# Designing a minibinder for a Flammeovirga START-like protein

The target was a START-like domain-containing protein from Flammeovirga.

Target sequence, possibly one domain of the protein: MARFKYISEFEFKAPLHKLYPYFITPNLLKDWFADKVTENAEQKIMSFVWGNEEKIGKIAVRRQNQHVKYVFEKEEDQKSAYLDFKFDFSELAQSTFVTVTDYSDMDDMDELKELWEEFFGRLHEIVGG

Starting minibinder: RPPSLDDFEIEVRFKNGRRIYAFRAKASRSVYELDADGRLLAERGPASPEALAFLQRYVRERQ

This is the structural model for those sequences.
């Protein structure tokens, strides 16, 4: 089955240091992204729950205020699904830009776009902007 | 053998509200960039008219 790499960019007025914790901290992630989030820092594992579905991801990258990547368990002979968040502050725009890459077997790109717009809409209300 | 979507690595980017597809053929490493209307924006590597026609049909059916 083909897998799709969805890539989109979202603008926030909040500075990097206020925004980045919302992508790495379980108590902050559950405010906008998942119903429940738990972390095992020793094993570098993050668990995300939506309804009755749980996804367990390895923390593949964590660079303060720059990058966080979660890689999920492989299913058979497929490449691992992942979520990649990259952060950049633009002095020109006076804004923080988050680039999300969502690599999965979701093939409805309009639905996926609406989903991420919903997630980041909730986050905008929380962080201001 | 007819082309299949599984013959490609697929990226979808949203730029200025527009959906842009990038298909990279796994075997030949050719790249086809298409807009949401199936219009060819860029092409790199060995050309395959059969692959391009298939990808254009796929994209247009997703409108």
């Amino acid at each position: 089955m083909a897998r799709f790499k969805y890539i989109s960019e979202f603008e926030f007025k909040a500075p990097l240091h206020k925004l980045y914790p919302y992508f790495i901290t379980p108590n902050l992630l559950k405010d906008w992204f998942a119903d429940k989030v738990t972390e095992n820092a020793e094993q570098k594992i993050m668990s995300f729950v939506w309804g009755n579905e749980e996804k367990i991801g390895k923390i593949a990258v964590r660079r303060q205020n720059q990058h966080v990547k979660y890689v999920f368990e492989k299913e058979e002979d497929q490449k691992s699904a992942y979520l990649d968040f990259k952060f950049d502050f633009s002095e020109l725009a006076q804004s923080t830009f988050v680039t999300v890459t969502d690599y999965s077997d979701m093939d409805d790109m309009d639905e996926l776009k609406e989903l991420w717009e919903e997630f980041f809409g909730r986050l905008h209300e929380i962080v201001g902007g | 053998r007819p082309p299949s979507l599984d013959d490609f690595e697929i990226e979808v980017r949203f730029k200025n509200g527009r959906r842009i597809y990038a298909f990279r053929a796994k075997a030949s490493r050719s790249v086809y960039e298409l807009d949401a209307d199936g219009r060819l924006l860029a092409e790199r590597g060995p050309a395959s008219p059969e692959a391009l026609a298939f990808l254009q049909r796929y994209v247009r059916e997703r409108q």

All structures and effects on binding described here were computed, not measured.

1. The first candidate carried E43A, in the binder's fourth strand, and its predicted affinity was about the same as that of the starting design. E43 had no steady contact with the target, so trimming it to alanine probably removed little of use. The candidate could not be placed on the target with confidence, and the starting design was retained.

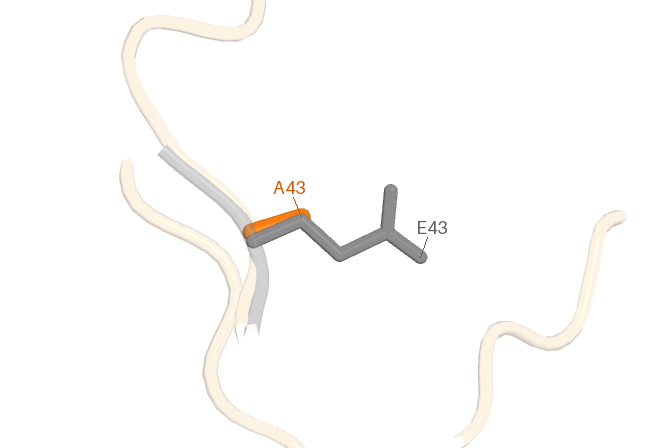
E43A, with the old side chain in gray and the new one in orange; target residues, blue in close-ups, are too distant to appear here. Each close-up shows one of several predicted models, with close polar atoms joined by dashes; the description keeps to bonds found in a majority of the models.

2. V12Y, in the binder's first strand, was predicted to impair binding. V12 had formed backbone hydrogen bonds with target K5 and I7, pairing strand with strand, while its side chain rested against target M109. Valine suits a strand, and the much larger tyrosine may not have fitted, though there was no reliable model of the complex to confirm this. Valine stayed.

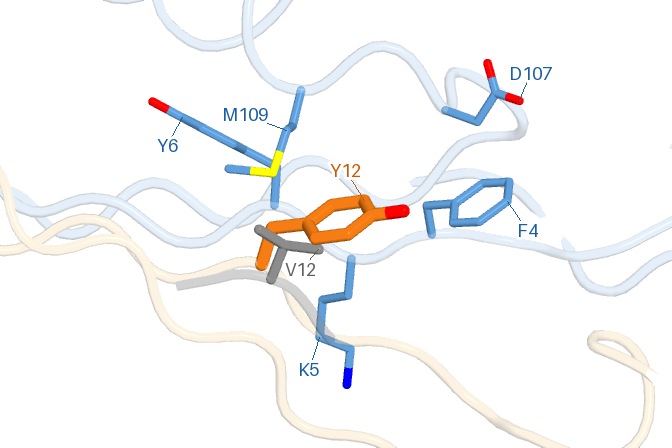
V12Y with target F4, K5, Y6, D107 and M109.

3. With R19I, in the binder's second strand, predicted affinity was lower. The arginine had made a salt bridge with D110 in a target helix. Isoleucine is shorter and offers neither a charge nor a side-chain hydrogen bond, so it plausibly left that aspartate without a partner. Its own contacts were uncertain, and the substitution was dropped.

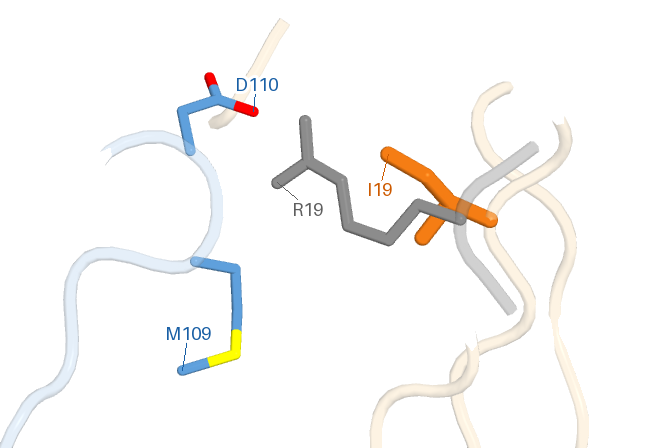
R19I beside target M109 and D110.

4. F14Y, in the binder's first strand, left predicted affinity essentially unchanged. F14 had lain against target Y6, M109 and K113, with a backbone hydrogen bond to target I7. Tyrosine preserves the aromatic ring and might have done similar work, but the candidate's position on the target was too uncertain to tell. It was not carried forward.

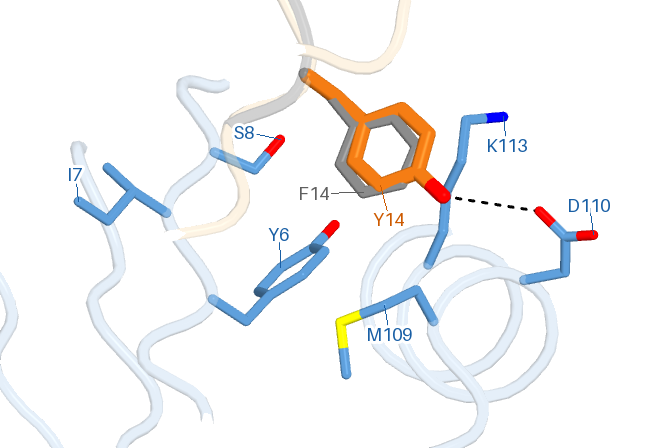
F14Y among target Y6, I7, S8, M109, D110 and K113.

5. The next candidate, E11Q in the first strand, had lower predicted affinity. Binder E11 had both leaned on target K5 and formed a salt bridge with it. Glutamine is nearly the same size but neutral, which points to the lost charge as a possible cause, although no dependable bound structure emerged. Glutamate was kept.

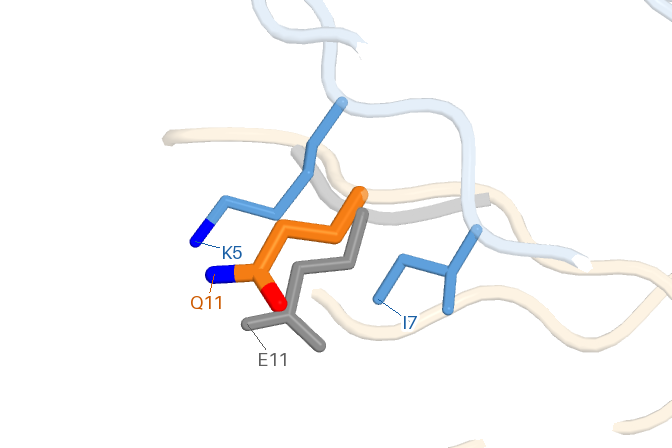
E11Q with target K5 and I7.

6. At the same position, E11F was predicted to impair binding. A phenyl ring could in principle lie along the hydrocarbon stem of target K5, but it cannot replace glutamate's salt bridge to the charged tip. That reading fits the glutamine result too, though the new contacts were again unresolved. The starting design remained the best design so far.

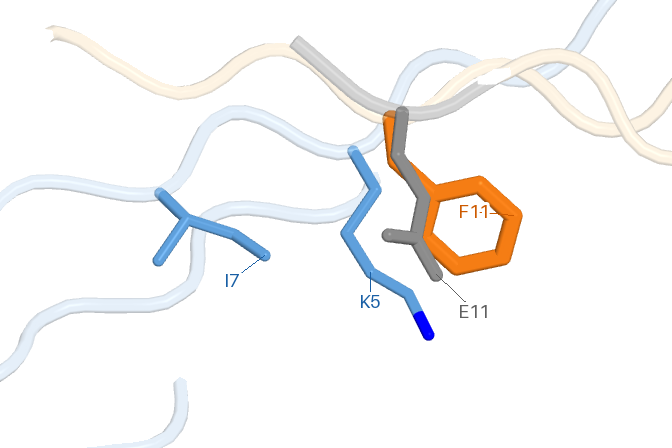
E11F next to target K5 and I7.

7. R19Y, in the second strand, was predicted to improve binding greatly. In place of arginine's salt bridge, the tyrosine hydrogen-bonded to target D110 and to the backbone of target M109, and it nestled against M109 and K113. Binder F14 meanwhile lost its contact with M109. Tyrosine seems to have suited this helix by combining a broad packing surface with a polar group, which isoleucine had lacked. This candidate became the best design so far.

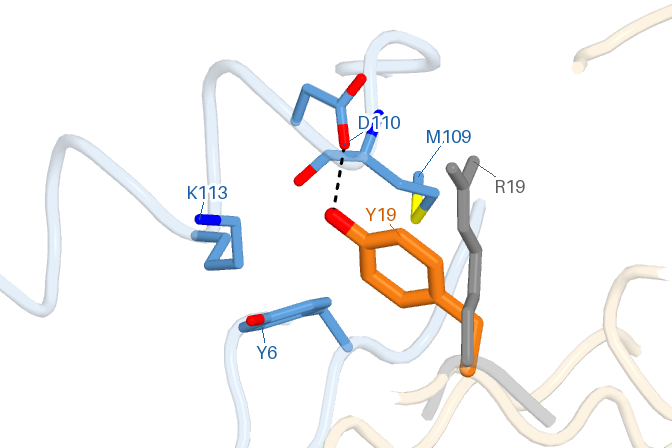
R19Y with target Y6, M109, D110 and K113.

8. Made on the design containing Y19, the first-strand substitution I10V lowered predicted affinity. Like isoleucine, valine sat against target F4 and kept the backbone hydrogen bond to target K5, so the contacts alone did not explain the result. Being one carbon smaller, it may have covered the aromatic ring less fully. Isoleucine stayed.

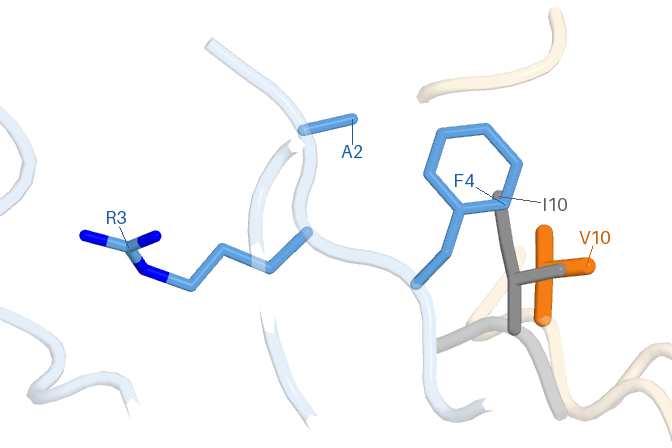
I10V near target A2, R3 and F4.

9. Reversing a first-strand charge with E9R was predicted to impair binding. Binder E9 had formed a salt bridge with K79 in a target loop, whereas arginine found no lasting partner. Beyond removing an attraction, the substitution put a positive side chain near a positive lysine, and repulsion may have been the cost. It was set aside.

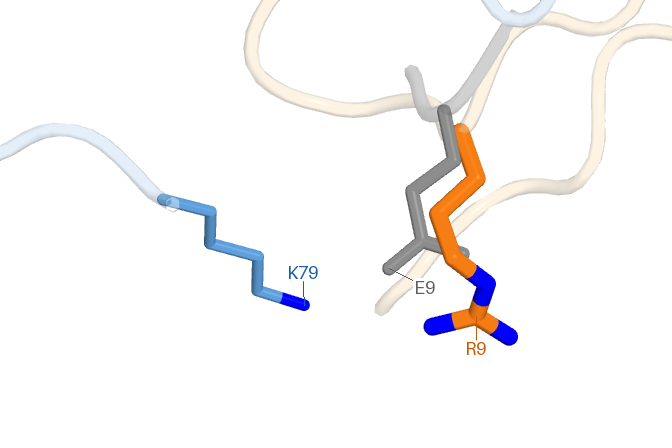
E9R and target K79.

10. Predicted affinity fell with Y19G, which removed that second-strand side chain altogether. Glycine kept none of tyrosine's contacts with target M109, D110 and K113. Elsewhere, binder F14 returned to target M109 and binder R62 gained a salt bridge with target D110, while binder L5 lost touch with target A2. The new contacts apparently could not make up for the missing tyrosine, and Y19 was retained.

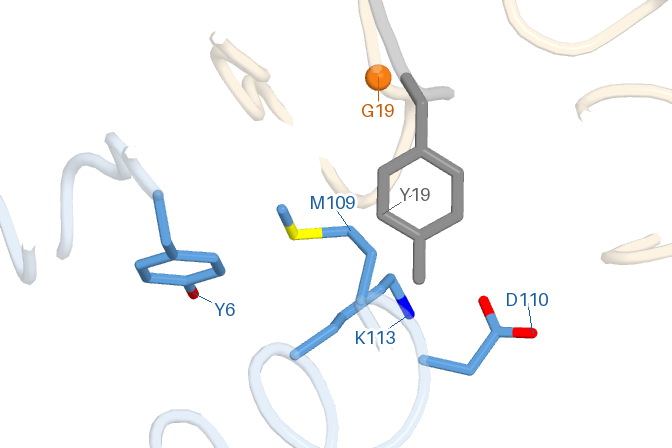
Y19G with target Y6, M109, D110 and K113.

11. Y58F, in the binder's helix, gave a lower predicted affinity. Both rings rested against target F4, so no change in contacts accounted for the drop. The two residues differ only by tyrosine's hydroxyl, which might have helped hold the ring in place or suited a partly exposed site. The design kept Y58.

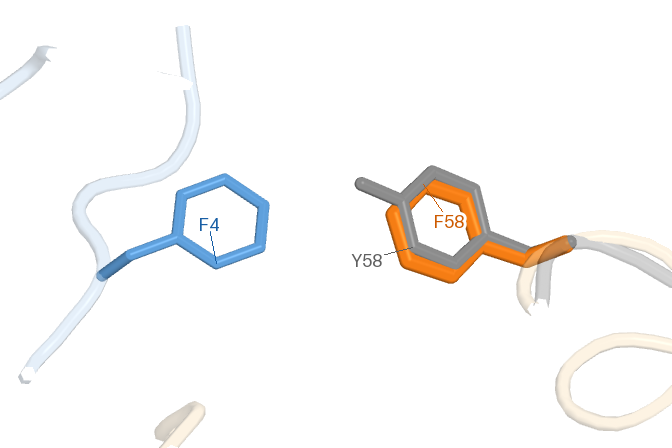
Y58F beside target F4.

12. R13T, in the first strand, was predicted to improve binding. Arginine had lain against target I7, while threonine only grazed it, so the gain did not follow from any added contact at this position. Threonine's branched side chain favors a strand conformation and may have steadied the segment that paired with the target. With T13 joining Y19, this candidate became the best design so far.

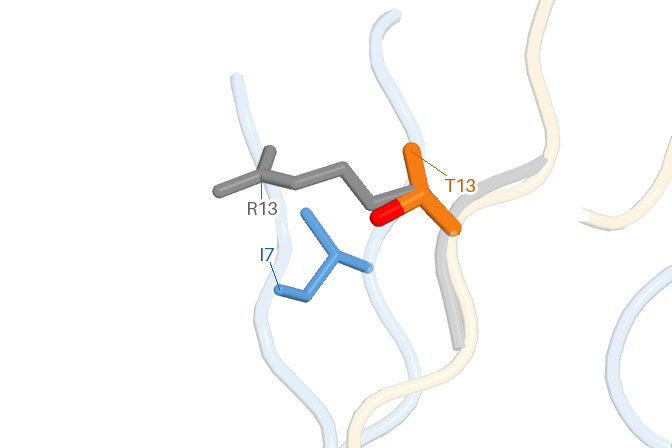
R13T with target I7.

13. On that background, Y19E lowered predicted affinity. The tyrosine had been packed against target M109, D110 and K113, with hydrogen bonds to the backbones of M109 and D110 and to the D110 side chain. Glutamate held no steady contact, perhaps because it lacked the ring and shared the charge of D110. Binder Y21 also lost its packing against target M109, and binder R62 its hydrogen bond to the backbone of target D107. New backbone hydrogen bonds from binder F14 to target S8 and E9, and contact between binder K15 and target E9, evidently did not compensate. Tyrosine stayed.

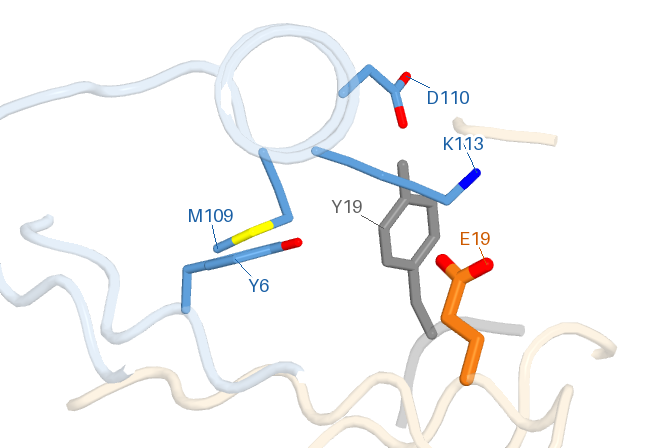
Y19E among target Y6, M109, D110 and K113.

14. Y19A was predicted to impair binding severely. Alanine's methyl group reproduced none of tyrosine's interactions, and binder Y21 and R62 again lost their contacts with target M109 and D107, although binder F14 regained M109. This suggests that Y19, which was kept, also helped seat other binder residues. The contacts did not show why the penalty was larger than for glycine, which had been tested on an earlier design.

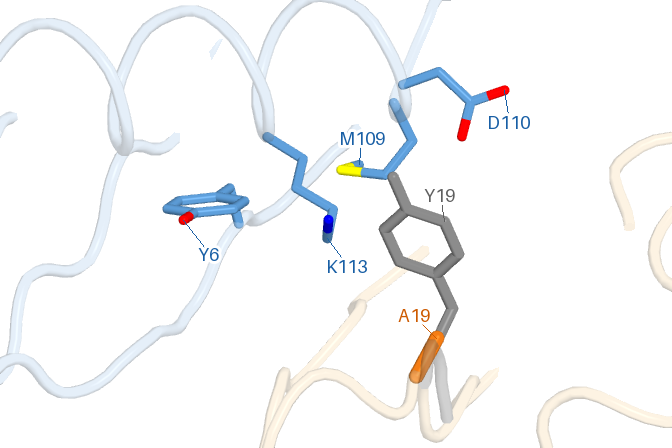
Y19A alongside target Y6, M109, D110 and K113.

15. With F14E, in the first strand, predicted affinity was much higher. Glutamate preserved the packing against target Y6 and K113 and the backbone hydrogen bond to target I7, and it added a hydrogen bond to target S8. Elsewhere, binder D6 loosened from target M1. The position apparently needed no aromatic ring, and the new hydrogen bond may explain the gain. A negative charge near K113 could also have helped, though no salt bridge was seen in the model. E14 joined T13 and Y19 in the best design so far.

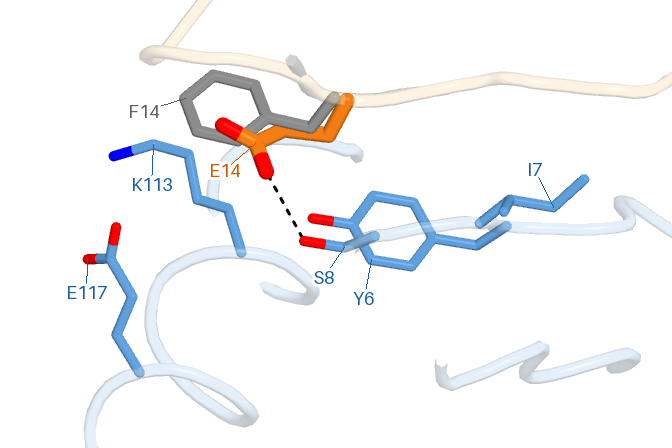
F14E with target Y6, I7, S8, K113 and E117.

16. Shortening a first-strand acid with E9D made little difference to predicted affinity. Aspartate lost the salt bridge to target K79 and formed no other steady contact. That bridge therefore seemed dispensable, at least in this design, and the earlier penalty for arginine may have owed more to its positive charge. The binder kept E9.

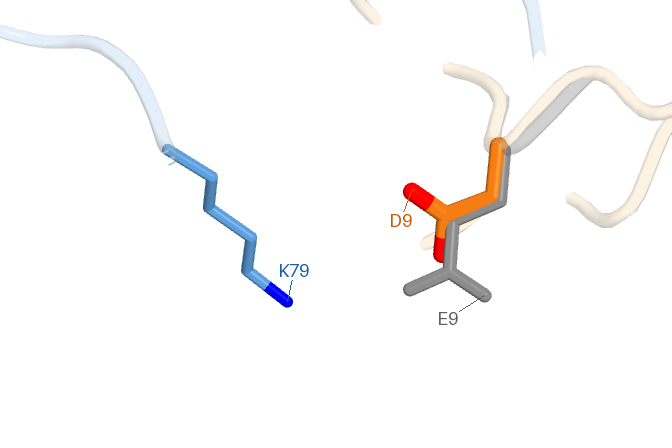
E9D and target K79.

17. V12D, in the first strand, gave a far lower predicted affinity. Valine had touched target M109 from within the stretch paired to target K5 and I7, but the aspartate candidate had no trustworthy bound arrangement. Aspartate is a poor strand former and is costly to bury beside methionine, and either property could have contributed. Together with the tyrosine result, this suggested a need for a compact, nonpolar residue. V12 remained.

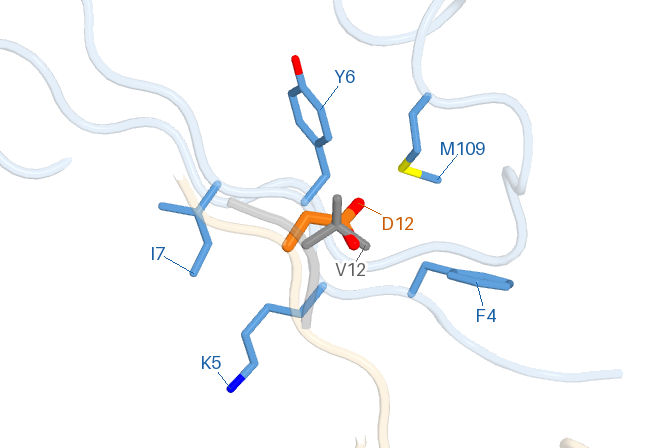
V12D, laid onto the earlier design's pose, with target F4, K5, Y6, I7 and M109.

18. D6M, in the loop near the binder's N-terminus, left predicted affinity about where it was. Aspartate had only brushed target M1 and A2, whereas methionine settled against both. The added contact brought no clear benefit, possibly because the end of the target chain is mobile and exposed. The substitution was not adopted.

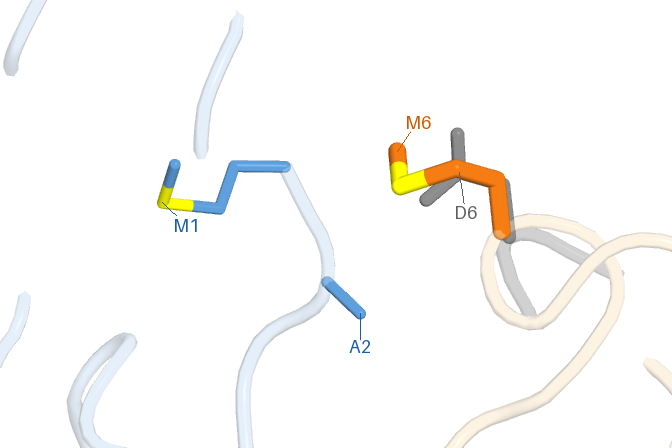
D6M beside target M1 and A2.

The best design overall was candidate 15, which combined R13T, F14E and R19Y. Its predicted affinity was much higher than that of the starting design, and its interface was modelled with confidence.

Final sequence: RPPSLDDFEIEVTEKNGRYIYAFRAKASRSVYELDADGRLLAERGPASPEALAFLQRYVRERQ

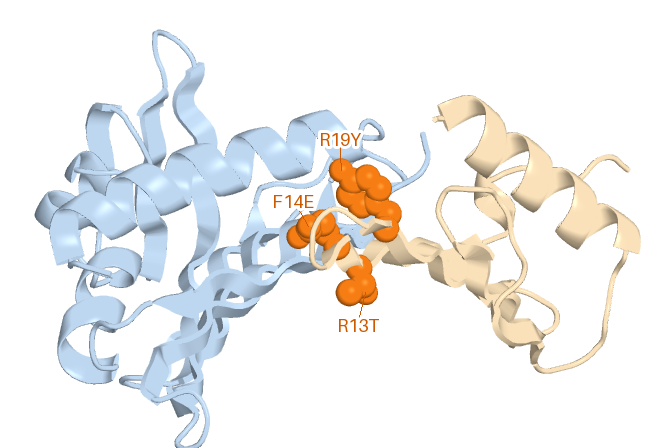
The whole final complex, with the target in pale blue, the binder in pale orange and the side chains that differ from the start as orange spheres.

For this target, the predictions favored a binder strand paired with the backbone of target K5 and I7 through binder positions 10, 12 and 14. Along it, they preferred isoleucine to valine at position 10, against target F4, and a compact, nonpolar valine at 12, against target M109. At 14 they favored a glutamate that could both pack and hydrogen-bond to target S8. Threonine was preferred to arginine at 13 despite making little contact. Glutamate was favored at 11 in the starting design, although in the final model it lay against target K5 and I7 without its original salt bridge.

Beside that strand, the predictions favored tyrosine at binder position 19, offering both a ring and hydrogen bonding to the helical patch of target M109, D110 and K113. Binder Y21 added packing against M109, and binder R62 formed a salt bridge with target D107 and a hydrogen bond to its backbone. At binder position 58, against target F4, tyrosine was preferred to phenylalanine.

The substitutions to avoid, according to the predictions, were a bulky or acidic residue at binder position 12, a small, aliphatic or acidic one at 19, a neutral replacement at 11 and a positive charge at 9. Extra packing against the target's N-terminus brought no clear predicted gain.